# A nanobody against a phage head-tail adapter protein

The surface this nanobody covers on the phage head-tail adapter protein combines a short helix, the loop that follows it and several neighboring strands. It mixes nonpolar side chains with charged ones and with exposed backbone.

Target sequence: MKYDAVIYLITETDGQDDIGNYKPIKMKRKVYANPFTVGRAEFSAAAQKGLKPEYSFQVNTIDYASEEKAEYLGQEYDVYRTQQSGDKTTVYLTKRVANGRN

Starting nanobody: QVQLQESGGGLVQAGGSLRLSCAASGSTSNILAMGWYRQAPGKQRELLASINFKGRLMYADSVKDRFTISRDNAKNTVYLQINSLKPEDTAVYYCNSMTWINEYDTEHYWGQGTQVTVSS

Residues are numbered sequentially along each chain, not by an antibody scheme. In the starting model, the binder's CDR2 lies along the target loop from Tyr64 to Glu68 and reaches the strand bearing Thr11. CDR1 and CDR3 meet target Arg29 and Ala65, while the framework and the end of CDR3 cover the helix at Thr61 and Ile62.

Every structure here is predicted, and every binding outcome is computed from those structures rather than measured. Each trial mutates the parent, meaning the best design so far, and is compared with it.

## CDR2 and its surroundings

Trial 1 changes binder arginine 56 to asparagine, leucine 57 to isoleucine and tyrosine 59 to leucine. Arg56 forms a salt bridge with target Glu68, while Leu57 and Tyr59 only graze target Ser66 and Gln84, respectively. For this combination, the predicted binding verdict is neutral, and the parent stays. Asn56 hydrogen bonds to Glu68 and the Ser66 backbone, which may make up for the lost charge pair. The other two positions remain peripheral.

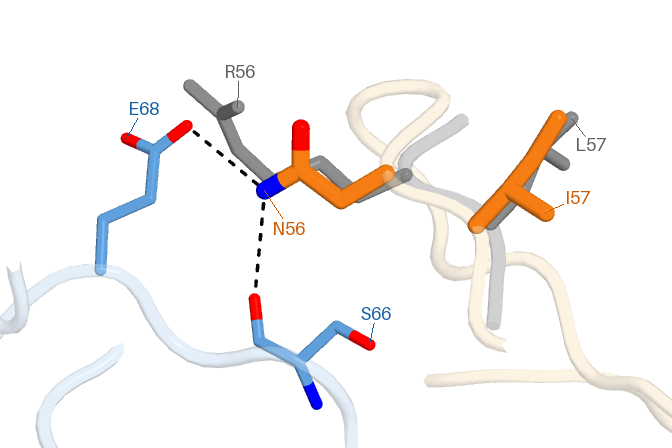
Arginine 56 to asparagine and leucine 57 to isoleucine, with old side chains in gray, new ones in orange and target Ser66 and Glu68 in blue. Throughout, dashed lines are the polar contacts of just the one model drawn; some don't hold up in repeat predictions, and the text doesn't count them.

Trial 2 changes binder alanine 33 to phenylalanine, at a CDR1 position that just brushes target Ala65. With this mutation, the binder is predicted to grip the target worse, and it is set aside. The model yields no reliable placement. Possibly the large ring is hard to accommodate among its present neighbors.

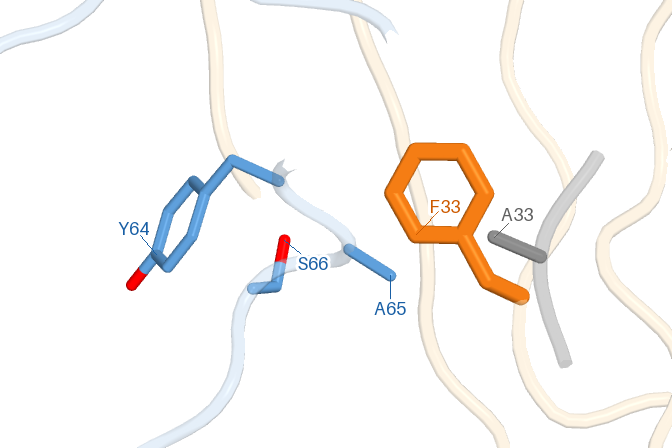
Alanine 33 to phenylalanine, with target Tyr64, Ala65 and Ser66.

Trial 3 changes binder arginine 56, the partner of target Glu68, to lysine. The Lys56 form is expected to hold the target about as tightly, so the parent is unchanged. Lysine keeps the salt bridge and rests against target Ser66. Together with the asparagine variant, this suggests that arginine has no special role here.

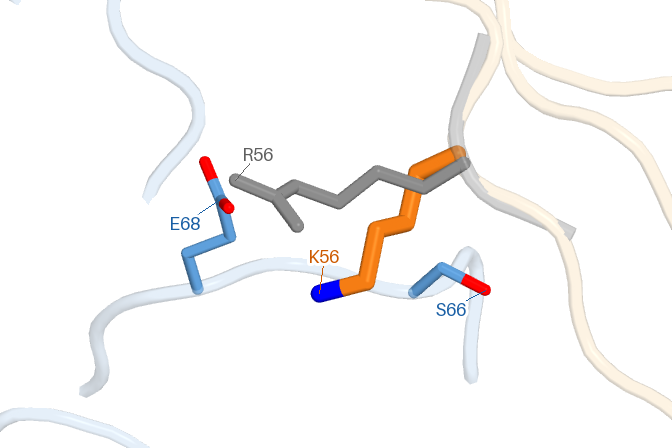
Arginine 56 to lysine, with target Ser66 and Glu68.

Trial 4 changes binder methionine 58, which lies against target Tyr64, to histidine. In this variant, the modelled interaction is preserved, and the parent again stays. His58 instead meets target Gln84 and hydrogen bonds to it, apparently trading a nonpolar contact for a polar one of similar value.

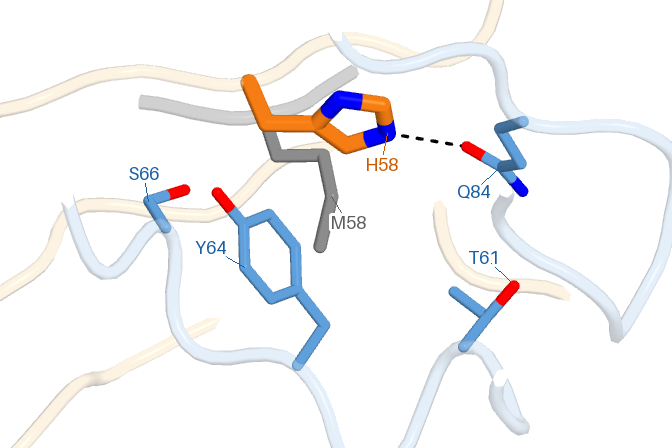
Methionine 58 to histidine, with target Thr61, Tyr64, Ser66 and Gln84.

Trial 5 changes binder asparagine 52 to threonine, lysine 54 to arginine and tyrosine 104 to phenylalanine. Asn52 hydrogen bonds to the backbone of target Ala65 and Ser66. Lys54 bonds to the backbone of target Glu12 and pairs with Glu68, while Tyr104 in CDR3 skims target Lys28 through Lys30. The computed binding verdict is strongly unfavorable, and the variant is dropped. It has no dependable pose. Losing the Asn52 amide is a plausible cause, but this trial cannot separate the three mutations.

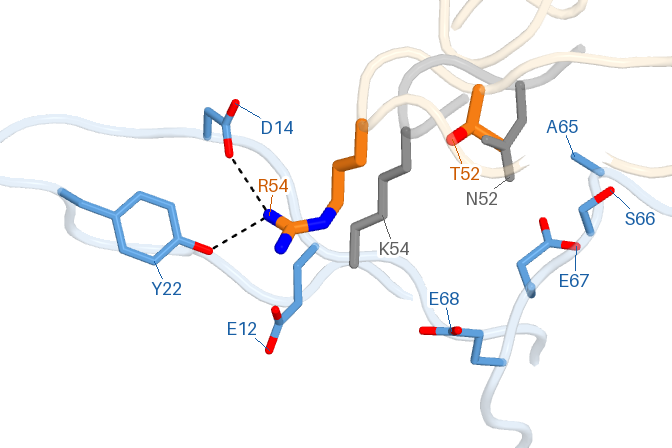
Asparagine 52 to threonine and lysine 54 to arginine, with target residues including Glu12, Ala65, Ser66 and Glu68.

Trial 6 changes binder phenylalanine 53, whose ring covers target Thr11 and Thr13, to serine. With Ser53, the predicted grip is about the same, and the parent stays. Serine makes no consistent contact with the target, so the ring seems to bring little net benefit.

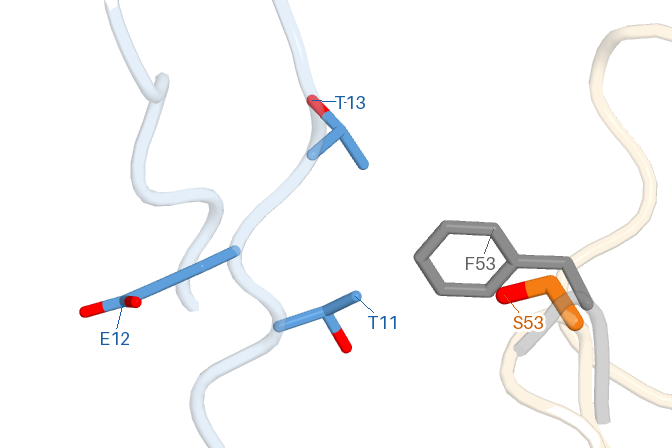
Phenylalanine 53 to serine, with target Thr11, Glu12 and Thr13.

Trial 7 changes binder phenylalanine 53 to isoleucine, arginine 56 to glycine and threonine 106 to serine. The old side chains touch the target at Thr11 and Thr13, at Glu68 and at Arg29, respectively. This form is predicted to bind about as tightly and is not carried forward. Ile53 and Ser106 keep their partners, while Gly56 gives up the salt bridge. Elsewhere, binder Tyr37 meets target Ile62, Met58 meets target Ala65, and the Leu57 backbone bonds to target Ser66. Either these gains compensate or the salt bridge matters little.

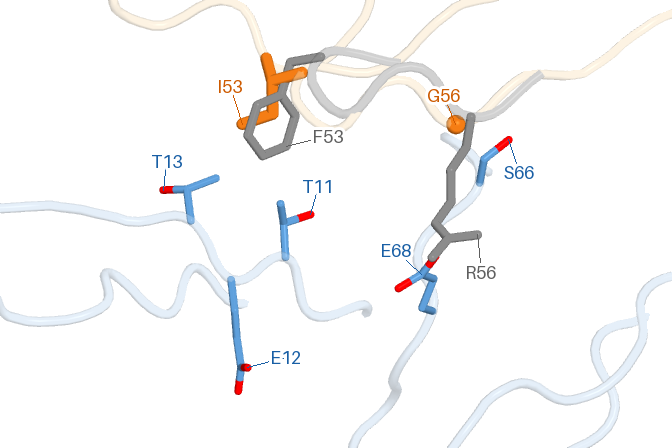
Phenylalanine 53 to isoleucine and arginine 56 to glycine, with target Thr11, Glu12, Thr13, Ser66 and Glu68.

## Around target Ala65 and Gln84

Trial 8 changes binder alanine 33 to phenylalanine, arginine 56 to lysine and methionine 58 to histidine. The old residues brush target Ala65, pair with Glu68 and lie against Tyr64, respectively. In this variant, the predicted interaction is strengthened, and it becomes the parent.

Phe33 now sits against Ala65, Lys56 keeps the salt bridge, and His58 hydrogen bonds to target Gln84. The backbones of binder Ser29 and Leu47 also gain hydrogen bonds, to target Lys23 and Gln84, respectively. None of these mutations helps alone, and Phe33 alone is harmful, so the benefit appears cooperative. Perhaps the altered CDR2 permits a fit that accommodates the ring.

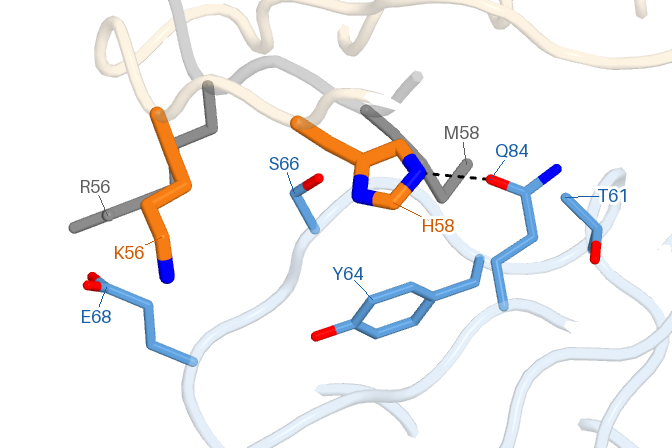
Arginine 56 to lysine and methionine 58 to histidine, with target Thr61, Tyr64, Ser66, Glu68 and Gln84.

Trial 9 changes binder serine 29 to leucine, asparagine 52 to leucine and histidine 58 to serine. Ser29 contacts target Asn21 and Lys23, Asn52 bonds to the target loop's backbone, and His58 bonds to target Gln84. Here the predicted verdict on binding is heavily unfavorable, and the parent stays. No credible complex emerges. Leucine cannot make the amide's hydrogen bonds and serine may be too short to reach Gln84, though the blame cannot be apportioned.

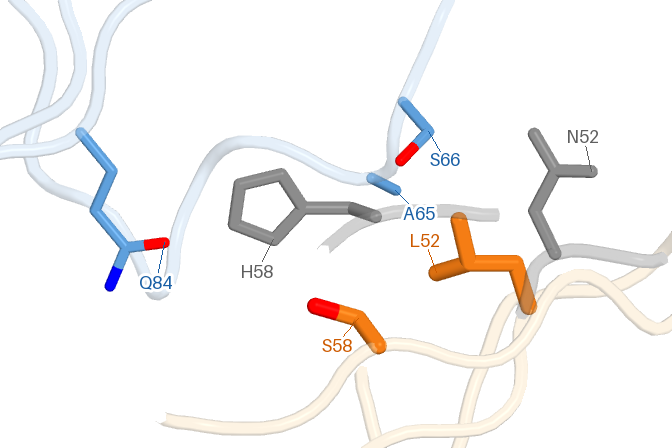
Asparagine 52 to leucine and histidine 58 to serine, with target Ala65, Ser66 and Gln84.

Trial 10 changes only binder histidine 58, the partner of target Gln84, to leucine. With Leu58, the binder is expected to grip far worse, and the mutation is rejected. Its placement becomes uncertain. Leucine offers Gln84 no hydrogen bond, yet nonpolar methionine serves in the starting design. The need for histidine may therefore be particular to binders carrying Phe33, which would also fit trial 2.

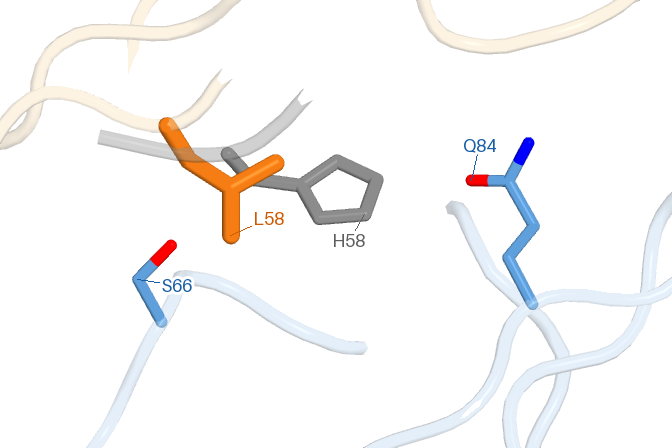
Histidine 58 to leucine, with target Ser66 and Gln84.

Trial 11 changes binder serine 29 to aspartate, leucine 32 to aspartate and serine 50 to threonine. Ser29 lies by target Asn21 and Lys23, Leu32 rests on target Ala65, and Ser50 grazes target Ser66. This form is predicted to hold the target much less tightly and is discarded. The model cannot position it reliably. A carboxylate against the methyl group of Ala65 would be costly, although the other mutations may contribute.

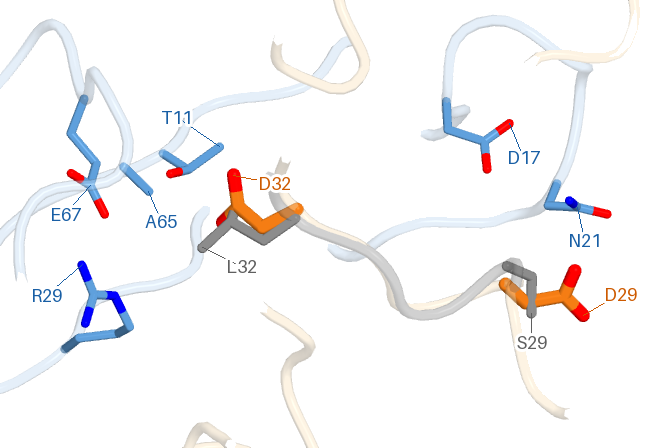
Serine 29 to aspartate and leucine 32 to aspartate, with the variant laid onto the parent's pose near target Thr11, Asn21, Arg29 and Ala65.

Trial 12 changes binder histidine 58, still bonded to target Gln84, to aspartate. In the Asp58 variant, the computed interaction is greatly weakened, so histidine stays. There is no trustworthy pose to inspect. Aspartate can accept hydrogen bonds but is shorter and negatively charged, which suggests that polarity alone cannot replace the ring in this parent.

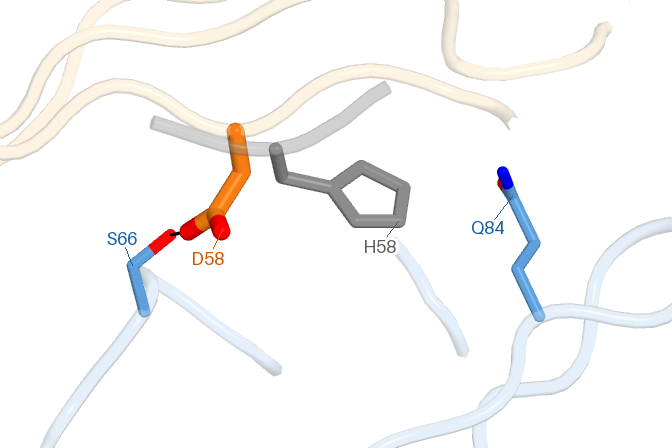
Histidine 58 to aspartate, with target Ser66 and Gln84.

## The target helix and the neighboring strands

Trial 13 changes binder asparagine 96 to methionine at the base of CDR3, where the old side chain has no regular contact with the target. The predicted binding verdict is favorable, and this variant becomes the parent. Met96 only brushes target Ile62, but binder Tyr37 now meets that residue too. Binder Leu32 gains target Thr11 and Asn52 settles against target Ser66, while the contacts of binder Ser29 with Lys23 and Met98 with Arg29 are lost. Methionine may give Ile62 more nonpolar surroundings and subtly reseat the binder.

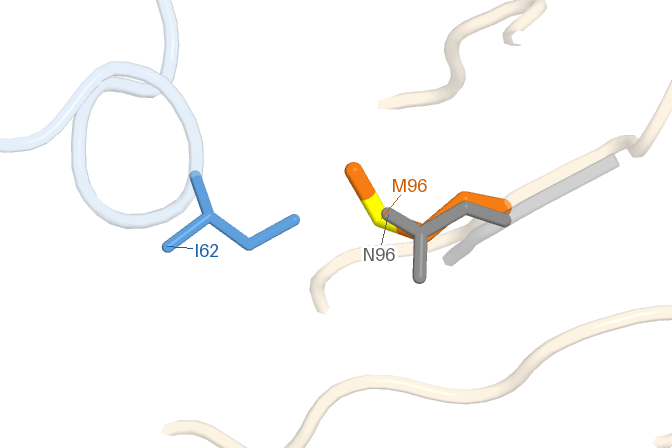
Asparagine 96 to methionine, with target Ile62.

Trial 14 again changes binder phenylalanine 53 to serine, removing the ring that lies on target Thr11 and Thr13. With Ser53, this binder is predicted to grip better, and it becomes the parent. Serine scarcely reaches Thr11, but binder Lys54 now lies against target Thr11 and Glu12, and Leu32 gains target Arg29. The smaller residue may let its neighbors approach more closely. Since the same mutation is neutral in trial 6, the benefit seems to depend on the mutations acquired in between.

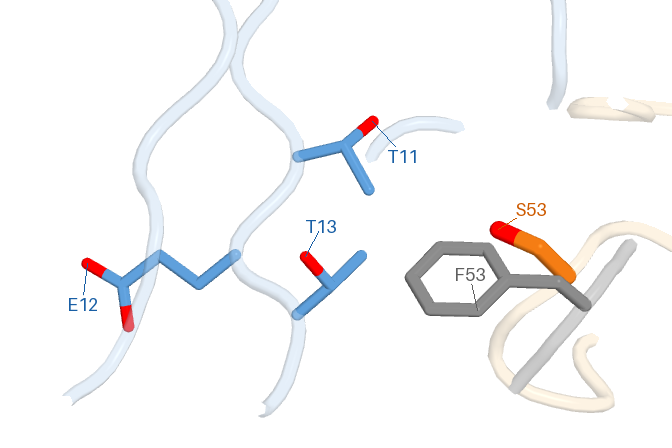
Phenylalanine 53 to serine, with target Thr11, Glu12 and Thr13.

Trial 15 changes binder glutamate 103, a CDR3 residue that skims target Met27, to lysine. The Lys103 form is expected to bind about as tightly, and the parent stays. Lysine makes only glancing contact with target Met27 and Lys28, and binder Lys54 loses its packing against target Glu12. Tolerance of a charge reversal suggests that position 103 is largely exposed.

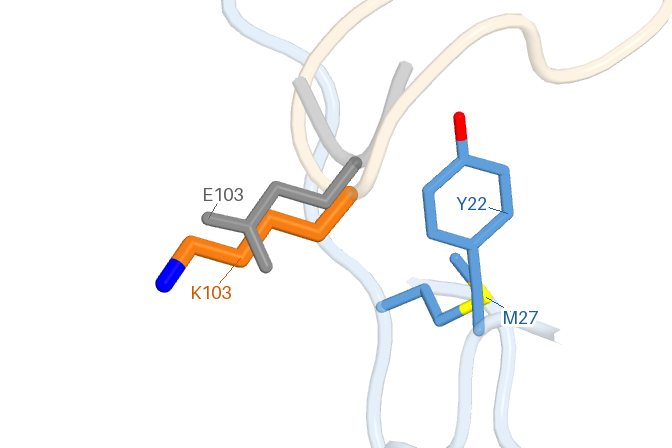
Glutamate 103 to lysine, with target Tyr22 and Met27.

## The target surface from Met27 and Arg29 to Ser66

Trial 16 changes binder asparagine 52 to threonine on its own, replacing the amide that bonds to the backbone of target Ala65 and Ser66. In this variant, the modelled interaction is sharply weakened, and Asn52 is retained. Threonine hardly reaches either residue. Binder Leu32 also loses target Arg29, and Lys54 no longer lies against target Thr11 and Glu12. The amide probably anchors CDR2, and its loss could account for trials 5 and 9 as well.

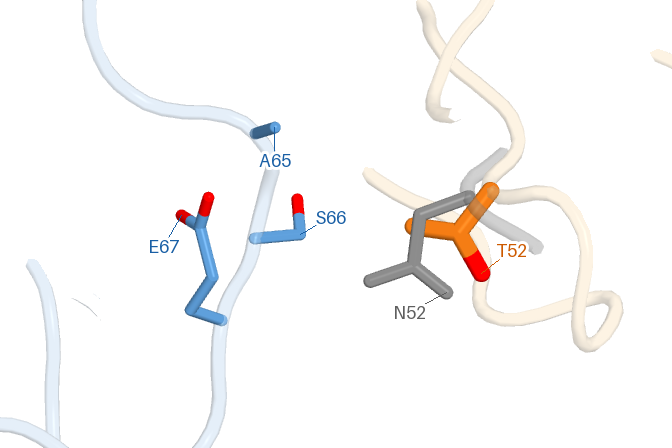
Asparagine 52 to threonine, with target Ala65, Ser66 and Glu67.

Trial 17 changes binder glutamate 103, at the edge of target Met27, to leucine. The computed binding verdict is neutral, leaving the parent in place. Like lysine, leucine just brushes target Met27 and Lys28, apparently too distant for its nonpolar surface to help.

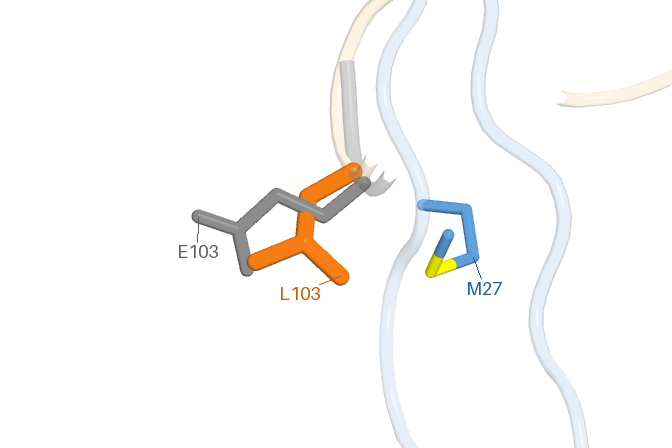
Glutamate 103 to leucine, with target Met27.

Trial 18 changes binder threonine 106, which rests against target Arg29, to glutamine. With Gln106, the predicted grip is far worse, and threonine stays. Glutamine still touches Arg29, binder Trp100 gains target Ile25, and binder Glu103 forms a backbone hydrogen bond with target Lys28. However, binder Leu32 loses target Arg29 and Ala65, and Tyr37 loses target Ile62. The longer side chain may shift the binder toward the strand at the expense of central packing, consistent with small serine being tolerated in trial 7.

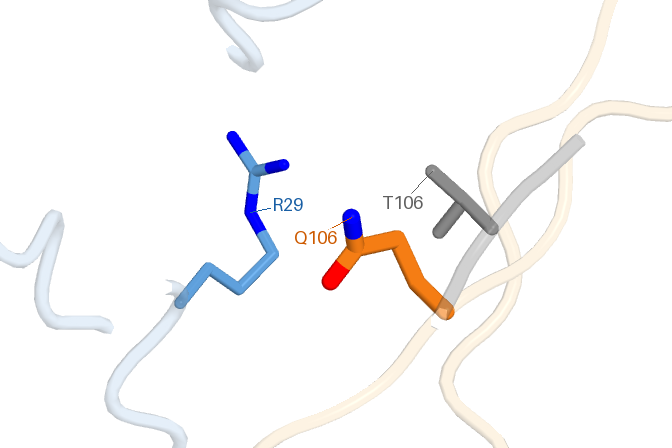
Threonine 106 to glutamine, with target Arg29.

Trial 19 changes binder leucine 32, which spans target Thr11, Arg29 and Ala65, to alanine. The Ala32 form is predicted to grip much less tightly and is not kept. Alanine maintains none of these contacts and probably leaves a gap. Along with the aspartate variant in trial 11, this points to a need for nonpolar bulk here.

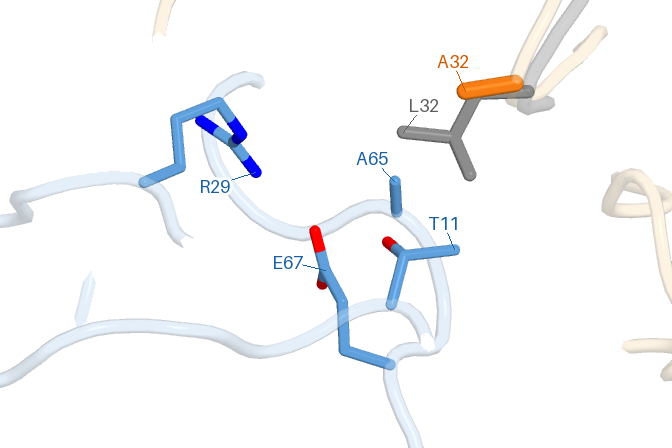
Leucine 32 to alanine, with target Thr11, Arg29, Ala65 and Glu67.

## What this target asks of a binder

The best design is the one from trial 14, which differs from the start by Phe33, Ser53, Lys56, His58 and Met96. It is predicted to bind far better than the starting nanobody, and its interface is modelled with confidence.

Final nanobody: QVQLQESGGGLVQAGGSLRLSCAASGSTSNILFMGWYRQAPGKQRELLASINSKGKLHYADSVKDRFTISRDNAKNTVYLQINSLKPEDTAVYYCMSMTWINEYDTEHYWGQGTQVTVSS

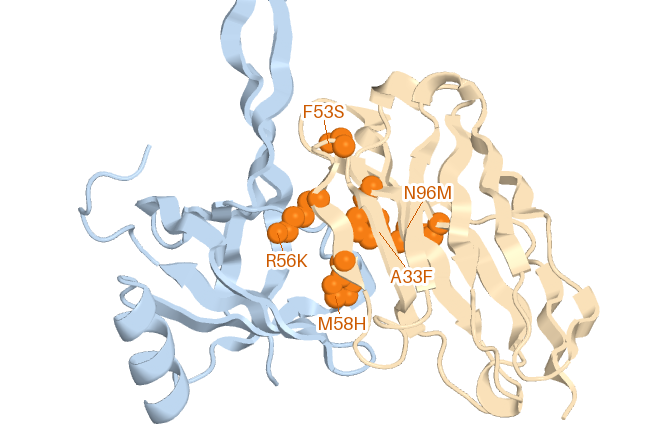
The whole final complex, with the target in pale blue, the binder in pale orange and side chains that differ from the start as orange spheres.

The predictions favor nonpolar packing around target Ala65, supplied by binder Leu32, Phe33 and Met98, with the leucine also reaching target Thr11 and Arg29. They favor an amide at binder position 52 to hydrogen bond to the target loop's backbone, and histidine at 58 facing target Gln84. Phe33 is beneficial only as part of the combination with Lys56 and His58.

At the helix, the models favor methionine at binder position 96, near where Tyr37, His108 and Trp110 surround target Ile62. Binder Trp100 on target Met27 and Arg29, and Lys54 on Thr11 and Glu12, also contribute contacts, though neither is tested alone. Small side chains suit binder position 106 and, once the other mutations are present, position 53. Positions 56 and 103 appear permissive, and a salt bridge to target Glu68 does not seem essential.

The predictions argue against replacing Asn52, shrinking or charging Leu32, lengthening Thr106, or exchanging His58 for leucine or aspartate in a binder that carries Phe33.